# A nanobody against ribosomal protein uS9

The starting design was a nanobody (VHH) seated across helices and loops of its target, small ribosomal subunit protein uS9.

Target sequence: MAENQYYGTGRRKSSAARVFIKPGNGKIVINQRSLEQYFGRETARMVVRQPLELVDMVEKLDLYITVKGGGISGQAGAIRHGITRALMEYDESLRGELRKAGFVTRDARQVERKKVGLRKARRRPQFSKR

Starting nanobody: QVQLVETGGGLVQPGGSLRLSCAASGFGSIITRMGWARQVPGKGLEWVSYIYRDGDAYYQDSVKGRFTISRDNAKSTVYLQMNSLKPEDTAVYYCATLSYSLVVLGLSWSWGQGTQVTVSS

Backbone model:
Amino acid sequence: MAENQYYGTGRRKSSAARVFIKPGNGKIVINQRSLEQYFGRETARMVVRQPLELVDMVEKLDLYITVKGGGISGQAGAIRHGITRALMEYDESLRGELRKAGFVTRDARQVERKKVGLRKARRRPQFSKR
Amino acid sequence: QVQLVETGGGLVQPGGSLRLSCAASGFGSIITRMGWARQVPGKGLEWVSYIYRDGDAYYQDSVKGRFTISRDNAKSTVYLQMNSLKPEDTAVYYCATLSYSLVVLGLSWSWGQGTQVTVSS
């Protein structure tokens, strides 16, 4: 029987994060606050969600996170790294895709140029006007 | 961009069966969710079924127990087995995929051209 809780740690600059994931309905708690309460900046919230969106688990997992040290961007990066490592513990077959996106390593790659403004299309299927 | 190739539509009598198939391909994208929507005459598009990479699936109530969705992740192909077909299942059926772009780091839906399913005596 699979465990209901999976764990990962993440680091970025001077920030460190501890991430617990379990089956759920999309709750994200950071230092006992919601994602929206903890990160006022949309770009930081987007960084946190990226690995969950890639594996299509945003609505299927609850996350409980503690983070310390550094500033907003470092903390968001540390959290993303920790989520990625917890996801690989959850399902090892996700490793390749998470690596292709650059989420497995601690540090951003040459593609760290900001990709702000990405929409949250994953919440509800929508029909394309193709 | 993700490209979709659909097969399996046609004319069938009530109570019959059809199997739809849709193969997806695309560079720079990861296919996450796959499924089928349909355009019933006189109505808008509606989701019929979709399936996550891990096999978890959604079905609209009117097809539960009659339709089965499945996927082959190695081939990036989704299937819809439609049994006990009824005249109200007559529609154009569209394959759809949700994919994650490794270029813009985000999700988008892609749609096929559609295949006609007609259930009539």

Numbering is sequential along each chain and follows no antibody scheme. In CDR1, Ile30 lay against target Leu54 and Glu97, while Thr32 and Arg33 met target Asp56. In CDR2, Tyr52 rested on target Asp56 and Lys60, Arg53 formed a salt bridge with target Glu97, and the nanobody's Asp54 and Asp56 paired with target Lys60. CDR3 covered target Glu53, Leu54, Lys100 and Ala101, and framework Trp47 and Trp111 touched target Phe127.

All structures and outcomes were computed rather than measured, with each effect judged by comparing predicted interfaces.

## Trp109→Tyr

Trp109 in CDR3 grazed target Arg124. The mutation brought a predicted gain, and this candidate became the parent, the design on which further mutations were made. Tyr109 held no steady contact, but nanobody Arg33 acquired a salt bridge to target Glu59, suggesting an indirect benefit.

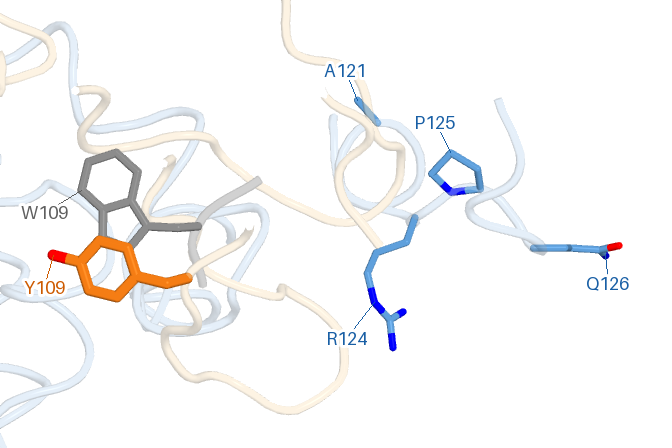
Trp109→Tyr near target Arg124 and Pro125, with the old side chain gray, the new one orange and target residues blue. The close-ups each come from a single predicted structure, whose polar contacts are dashed; the text counts only contacts that most of the models share.

## Tyr52→Asn

Tyr52 lay against target Asp56 and Lys60 and hydrogen-bonded to Glu59. The candidate was a far poorer predicted binder and could not be docked reliably. Asparagine may have been too small to replace the ring's broad surface.

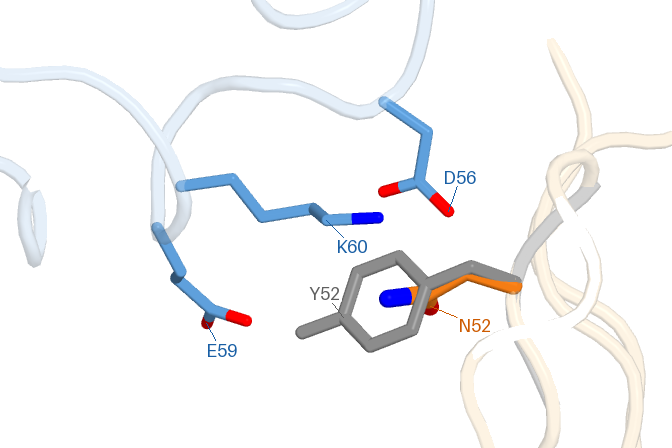
Tyr52→Asn overlaid on the parent's pose, with target Asp56, Glu59 and Lys60.

## Tyr100→Phe

Tyr100 in CDR3 rested on target Glu53 and Leu54. Removing its hydroxyl caused a large predicted loss and left the binding mode uncertain. The parent showed no hydrogen bond from that group to the target, so the contacts did not explain the result.

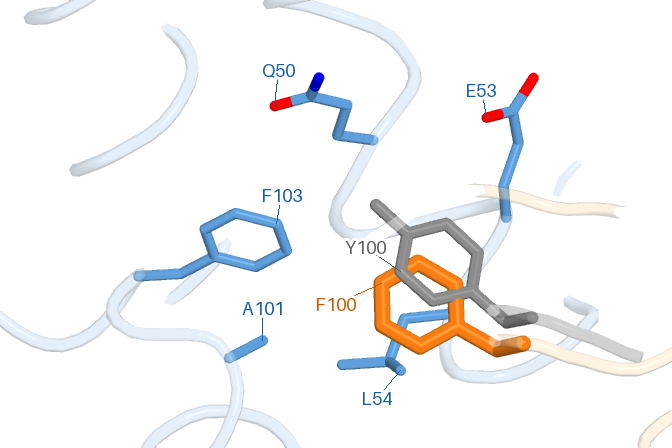
Tyr100→Phe overlaid on the parent's pose, with target Glu53 and Leu54.

## Leu105→His + Leu107→Val

In CDR3, Leu105 brushed target Gln50 and Ala101, and Leu107 leaned on target Glu53. The pair outperformed the parent in silico and was carried forward. The nanobody shifted, with His105 settling against target Ala101 and Phe103 while Val107 kept the Glu53 contact. A flat imidazole may suit that patch better than a branched chain, although neither mutation was tested alone.

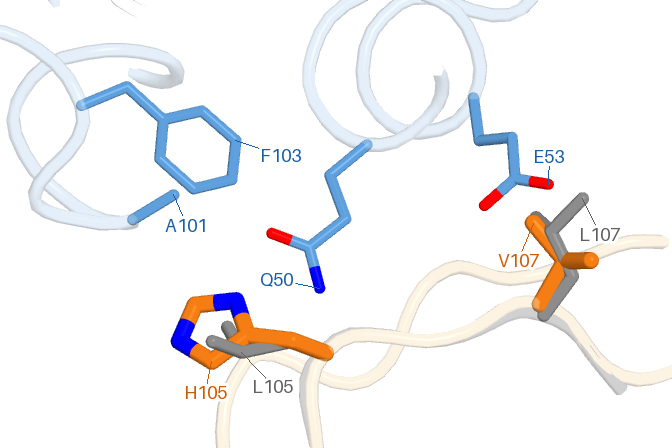
Leu105→His + Leu107→Val beside target Gln50, Glu53, Ala101 and Phe103.

## Tyr100→Phe + His105→Pro

Tyr100 contacted target Glu53 and Leu54, and His105 contacted target Ala101 and Phe103. A large predicted loss followed, with no dependable pose. Proline removed the imidazole and may have constrained the loop, but Tyr100→Phe alone had already been costly in the previous parent.

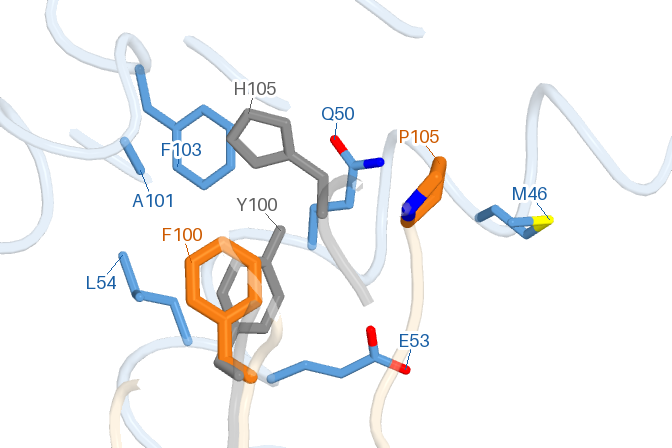
Tyr100→Phe + His105→Pro overlaid on the parent's pose, with target Glu53, Leu54, Ala101 and Phe103.

## Tyr52→Glu

The Tyr52 ring spanned target Asp56 and Lys60. With glutamate in its place, the candidate underperformed badly in silico. Its placement was unresolved, plausibly because it lost aromatic packing and brought a negative charge near target Asp56 and Glu59.

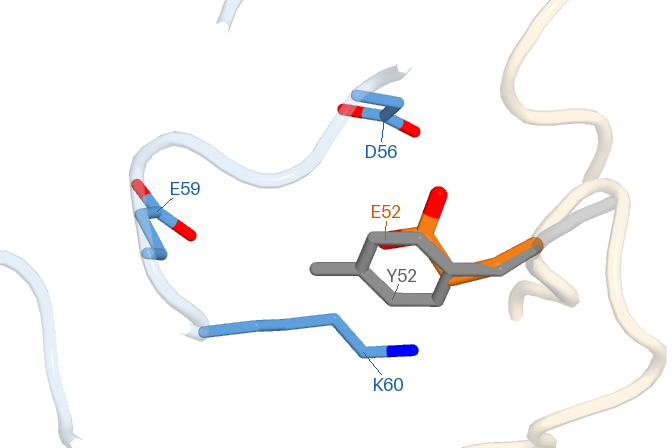
Tyr52→Glu overlaid on the parent's pose, with target Asp56, Glu59 and Lys60.

## Arg53→Gln + Tyr100→Asp

Arg53 paired with target Glu97, while Tyr100 covered target Glu53 and Leu54. The result was a much poorer predicted binder with no clear orientation. Losing the salt bridge or putting a carboxylate beside target Glu53 could each have contributed.

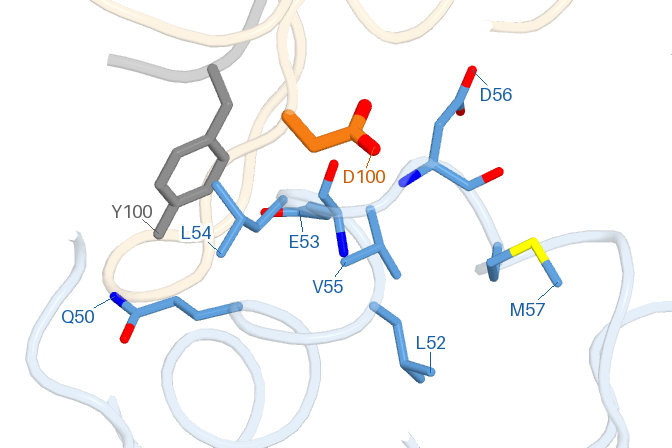
Tyr100→Asp overlaid on the parent's pose, with target Gln50, Glu53 and Leu54.

## Ile30→Arg + Tyr109→Trp

Ile30 touched target Leu54 and Glu97, whereas Tyr109, here returned to its original identity, had no lasting partner. This candidate was a better predicted binder and became the parent. Arg30 lay along target Glu97, formed a salt bridge with it and hydrogen-bonded to the backbone of Leu54. Nanobody Tyr100 also reached target Gln50, while Trp109 stayed unengaged. Arginine's reach and charge offer a plausible explanation, though its effect was not isolated.

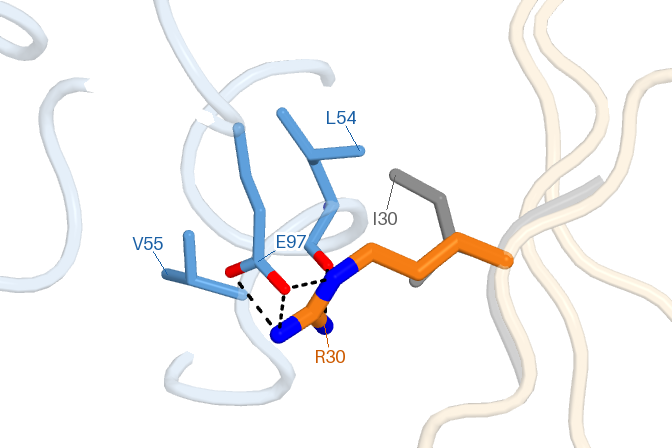
Ile30→Arg with target Leu54, Val55 and Glu97, the old nanobody overlaid on the new pose.

## Tyr50→Phe + Leu98→Gly

Tyr50 in CDR2 had no steady target contact, and Leu98 in CDR3 only skimmed target Asp56. Together the mutations gave a large predicted loss, and no reliable complex emerged. Such sparse contacts explained little, although glycine may have loosened the base of CDR3.

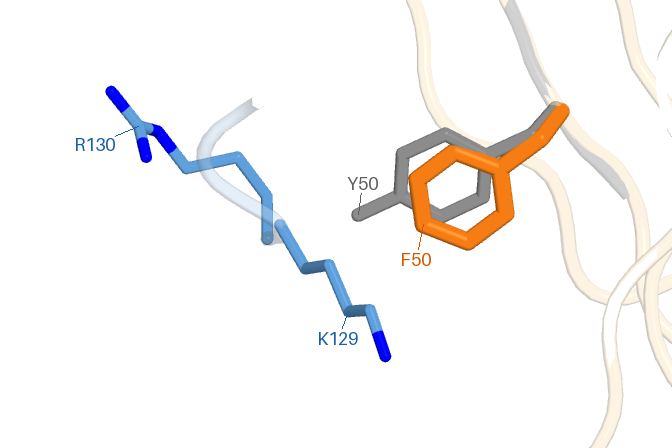
Tyr50→Phe overlaid on the parent's pose, with target Lys129 and Arg130.

## Leu98→Asn + Tyr100→Lys

Leu98 sat at the edge of target Asp56, and Tyr100 lay across target Gln50, Glu53 and Leu54. The candidate fell far below the parent in silico and lacked a convincing pose. Any attraction between lysine and the nearby acids apparently failed to repay the loss of the ring and the leucine.

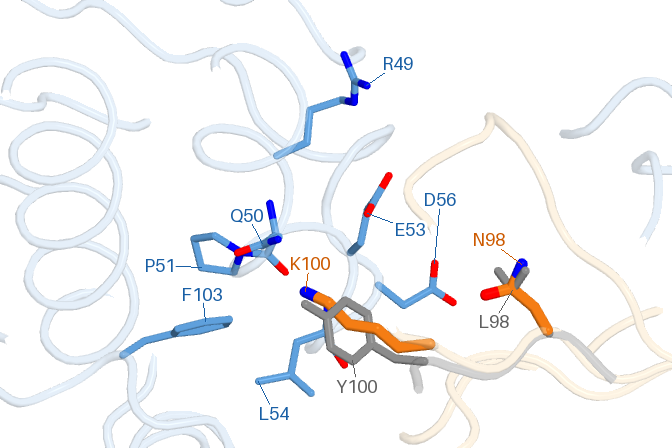
Leu98→Asn + Tyr100→Lys overlaid on the parent's pose, with target Gln50, Glu53, Leu54 and Asp56.

## Tyr100→Asn + Gly106→Glu

Tyr100 covered target Gln50, Glu53 and Leu54, while Gly106 lightly touched the same Glu53. The predicted loss was large, and the docking uncertain. Lost ring packing, repulsion from target Glu53, or both may have been responsible.

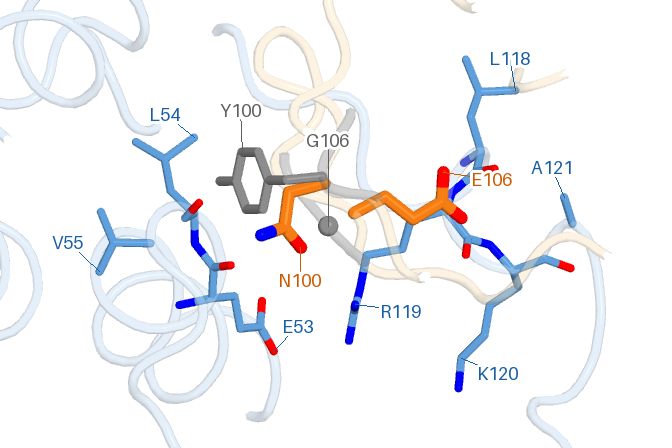
Tyr100→Asn + Gly106→Glu overlaid on the parent's pose, with target Glu53 and Leu54.

## Tyr58→Trp + Val103→Asn

Neither Tyr58 in CDR2 nor Val103 in CDR3 engaged the target consistently. Changing both gave a poorer predicted binder. The new side chains found no steady partners either, leaving the loss unexplained by contacts.

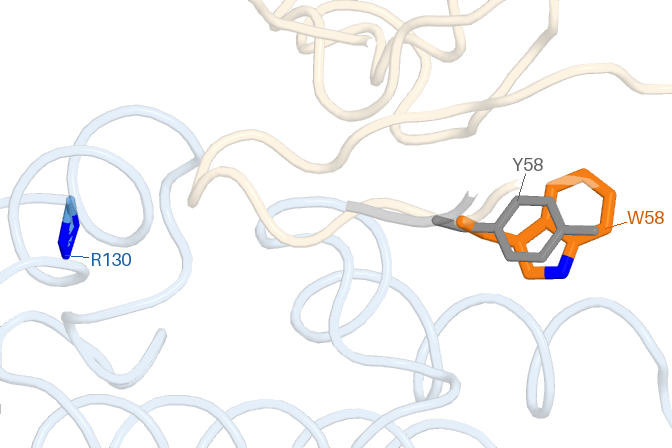
Tyr58→Trp with target Arg130.

## Tyr52→Ile + Tyr58→Asp

Tyr52 pressed against target Asp56 and Lys60, whereas Tyr58 had no regular contact. This pair underperformed by a wide margin in silico, without a trustworthy pose. The outcome fitted a need for a ring at position 52, though Asp58 may have shared the blame.

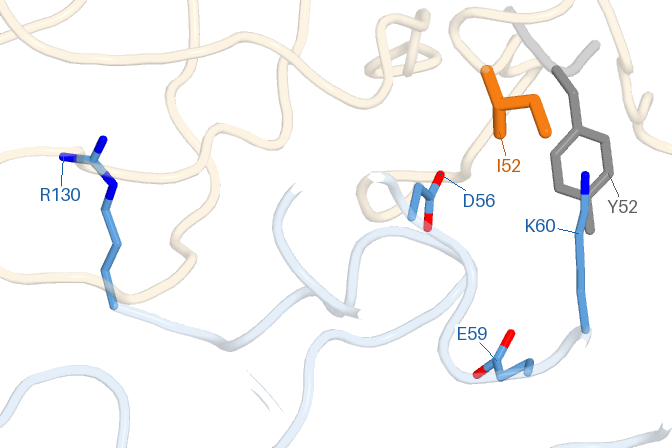
Tyr52→Ile with target Asp56, Glu59 and Lys60.

## Arg33→Tyr + Tyr100→Asn

Arg33 formed salt bridges with target Asp56 and Glu59, and Tyr100 rested on target Gln50, Glu53 and Leu54. Replacing them produced a large predicted loss. The nanobody could not be placed with confidence, probably because charge pairing and helix packing were removed together.

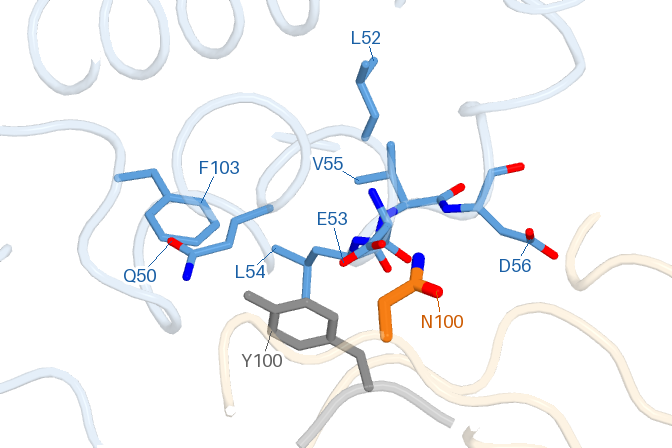
Tyr100→Asn overlaid on the parent's pose, with target Gln50, Glu53 and Leu54.

## Tyr100→Phe + Val104→Tyr

Tyr100 met target Gln50, Glu53 and Leu54, while Val104 had no stable contact. Predicted binding was essentially unchanged, and the parent was retained. Phe100 kept those partners and added target Phe103, while Tyr104 remained unengaged. Nanobody Arg30 gained packing against target Leu54, and His105 traded its packing with target Ala101 for a hydrogen bond to that residue's backbone. The hydroxyl at position 100 was thus dispensable here, perhaps owing to Tyr104 or to the parent's intervening mutations.

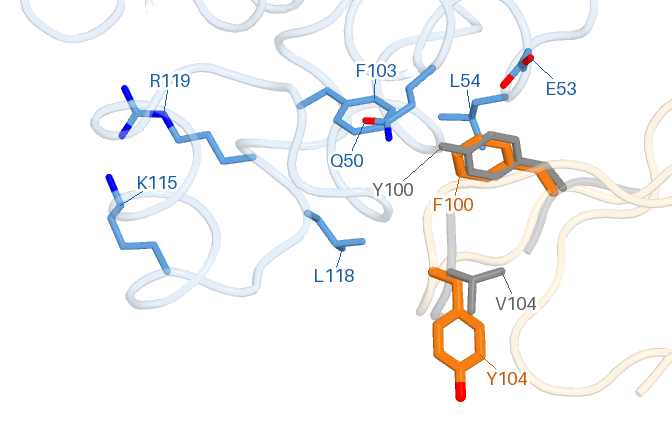
Tyr100→Phe + Val104→Tyr with target Gln50, Glu53, Leu54 and Phe103.

## Tyr50→Asn + Tyr100→Trp

Tyr50 lacked a steady partner, and Tyr100 lay on target Gln50, Glu53 and Leu54. The candidate underperformed in silico. Trp100 kept these contacts and reached target Phe103, while Asn50 made no lasting ones. The pose shifted, however, and His105 lost its packing against target Ala101 and Phe103. The larger ring may have displaced the histidine, though an effect of Asn50 could not be excluded.

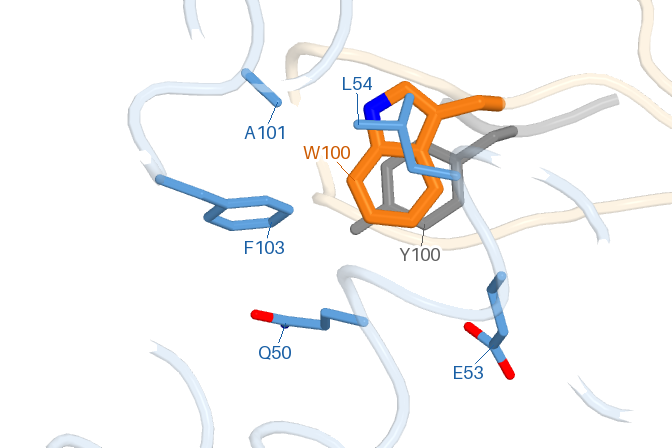
Tyr100→Trp with target Gln50, Glu53, Leu54, Ala101 and Phe103.

## Thr32→Asn + Trp109→Asp

Thr32 sat against target Asp56, and Trp109 made no persistent contact. The candidate was a far poorer predicted binder, with an ill-defined pose. Asparagine may have fitted badly, or aspartate may have unsettled CDR3.

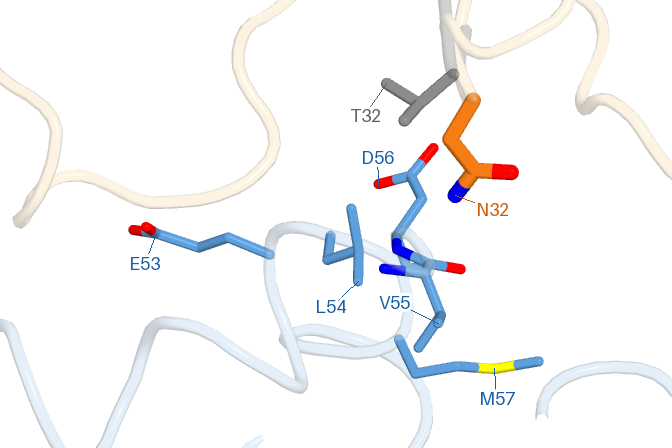
Thr32→Asn overlaid on the parent's pose, with target Leu54, Val55 and Asp56.

## The resulting design

The best design was the candidate produced by Ile30→Arg + Tyr109→Trp. With position 109 restored, it differed from the start by Ile30→Arg + Leu105→His + Leu107→Val. It was a far better predicted binder than the starting nanobody, and its interface was modelled with confidence.

Final nanobody: QVQLVETGGGLVQPGGSLRLSCAASGFGSRITRMGWARQVPGKGLEWVSYIYRDGDAYYQDSVKGRFTISRDNAKSTVYLQMNSLKPEDTAVYYCATLSYSLVVHGVSWSWGQGTQVTVSS

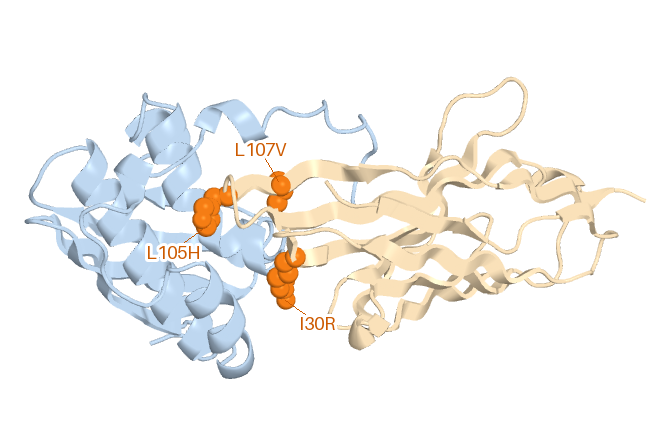
The final complex, with the target pale blue, the nanobody pale orange and side chains that differ from the start as orange spheres.

## What uS9 wants from a binder

The predictions favored complementary charges in CDR1 and CDR2: Arg30 facing target Glu97 and the Leu54 backbone, Arg33 bridging target Asp56 and Glu59, and nanobody Asp54 and Asp56 paired with target Lys60. Alongside these, the compact Thr32 rested on target Asp56, and the Tyr52 ring covered target Asp56 and Lys60.

In CDR3, they favored an aromatic ring at position 100 over target Gln50, Glu53 and Leu54. Tyrosine was the dependable choice, with phenylalanine tolerated in only one setting. His105, against target Gln50, Ala101 and Phe103, was favored together with Val107 on target Glu53, while Leu102 supplied a nonpolar contact with target Ala101.

The predictions argued against nonaromatic residues at nanobody positions 52 and 100, and against combinations that removed salt-bridging arginines or put acids beside the target's acidic residues. Much of that evidence came from paired mutations. Even positions with little target contact could not be assumed free to change.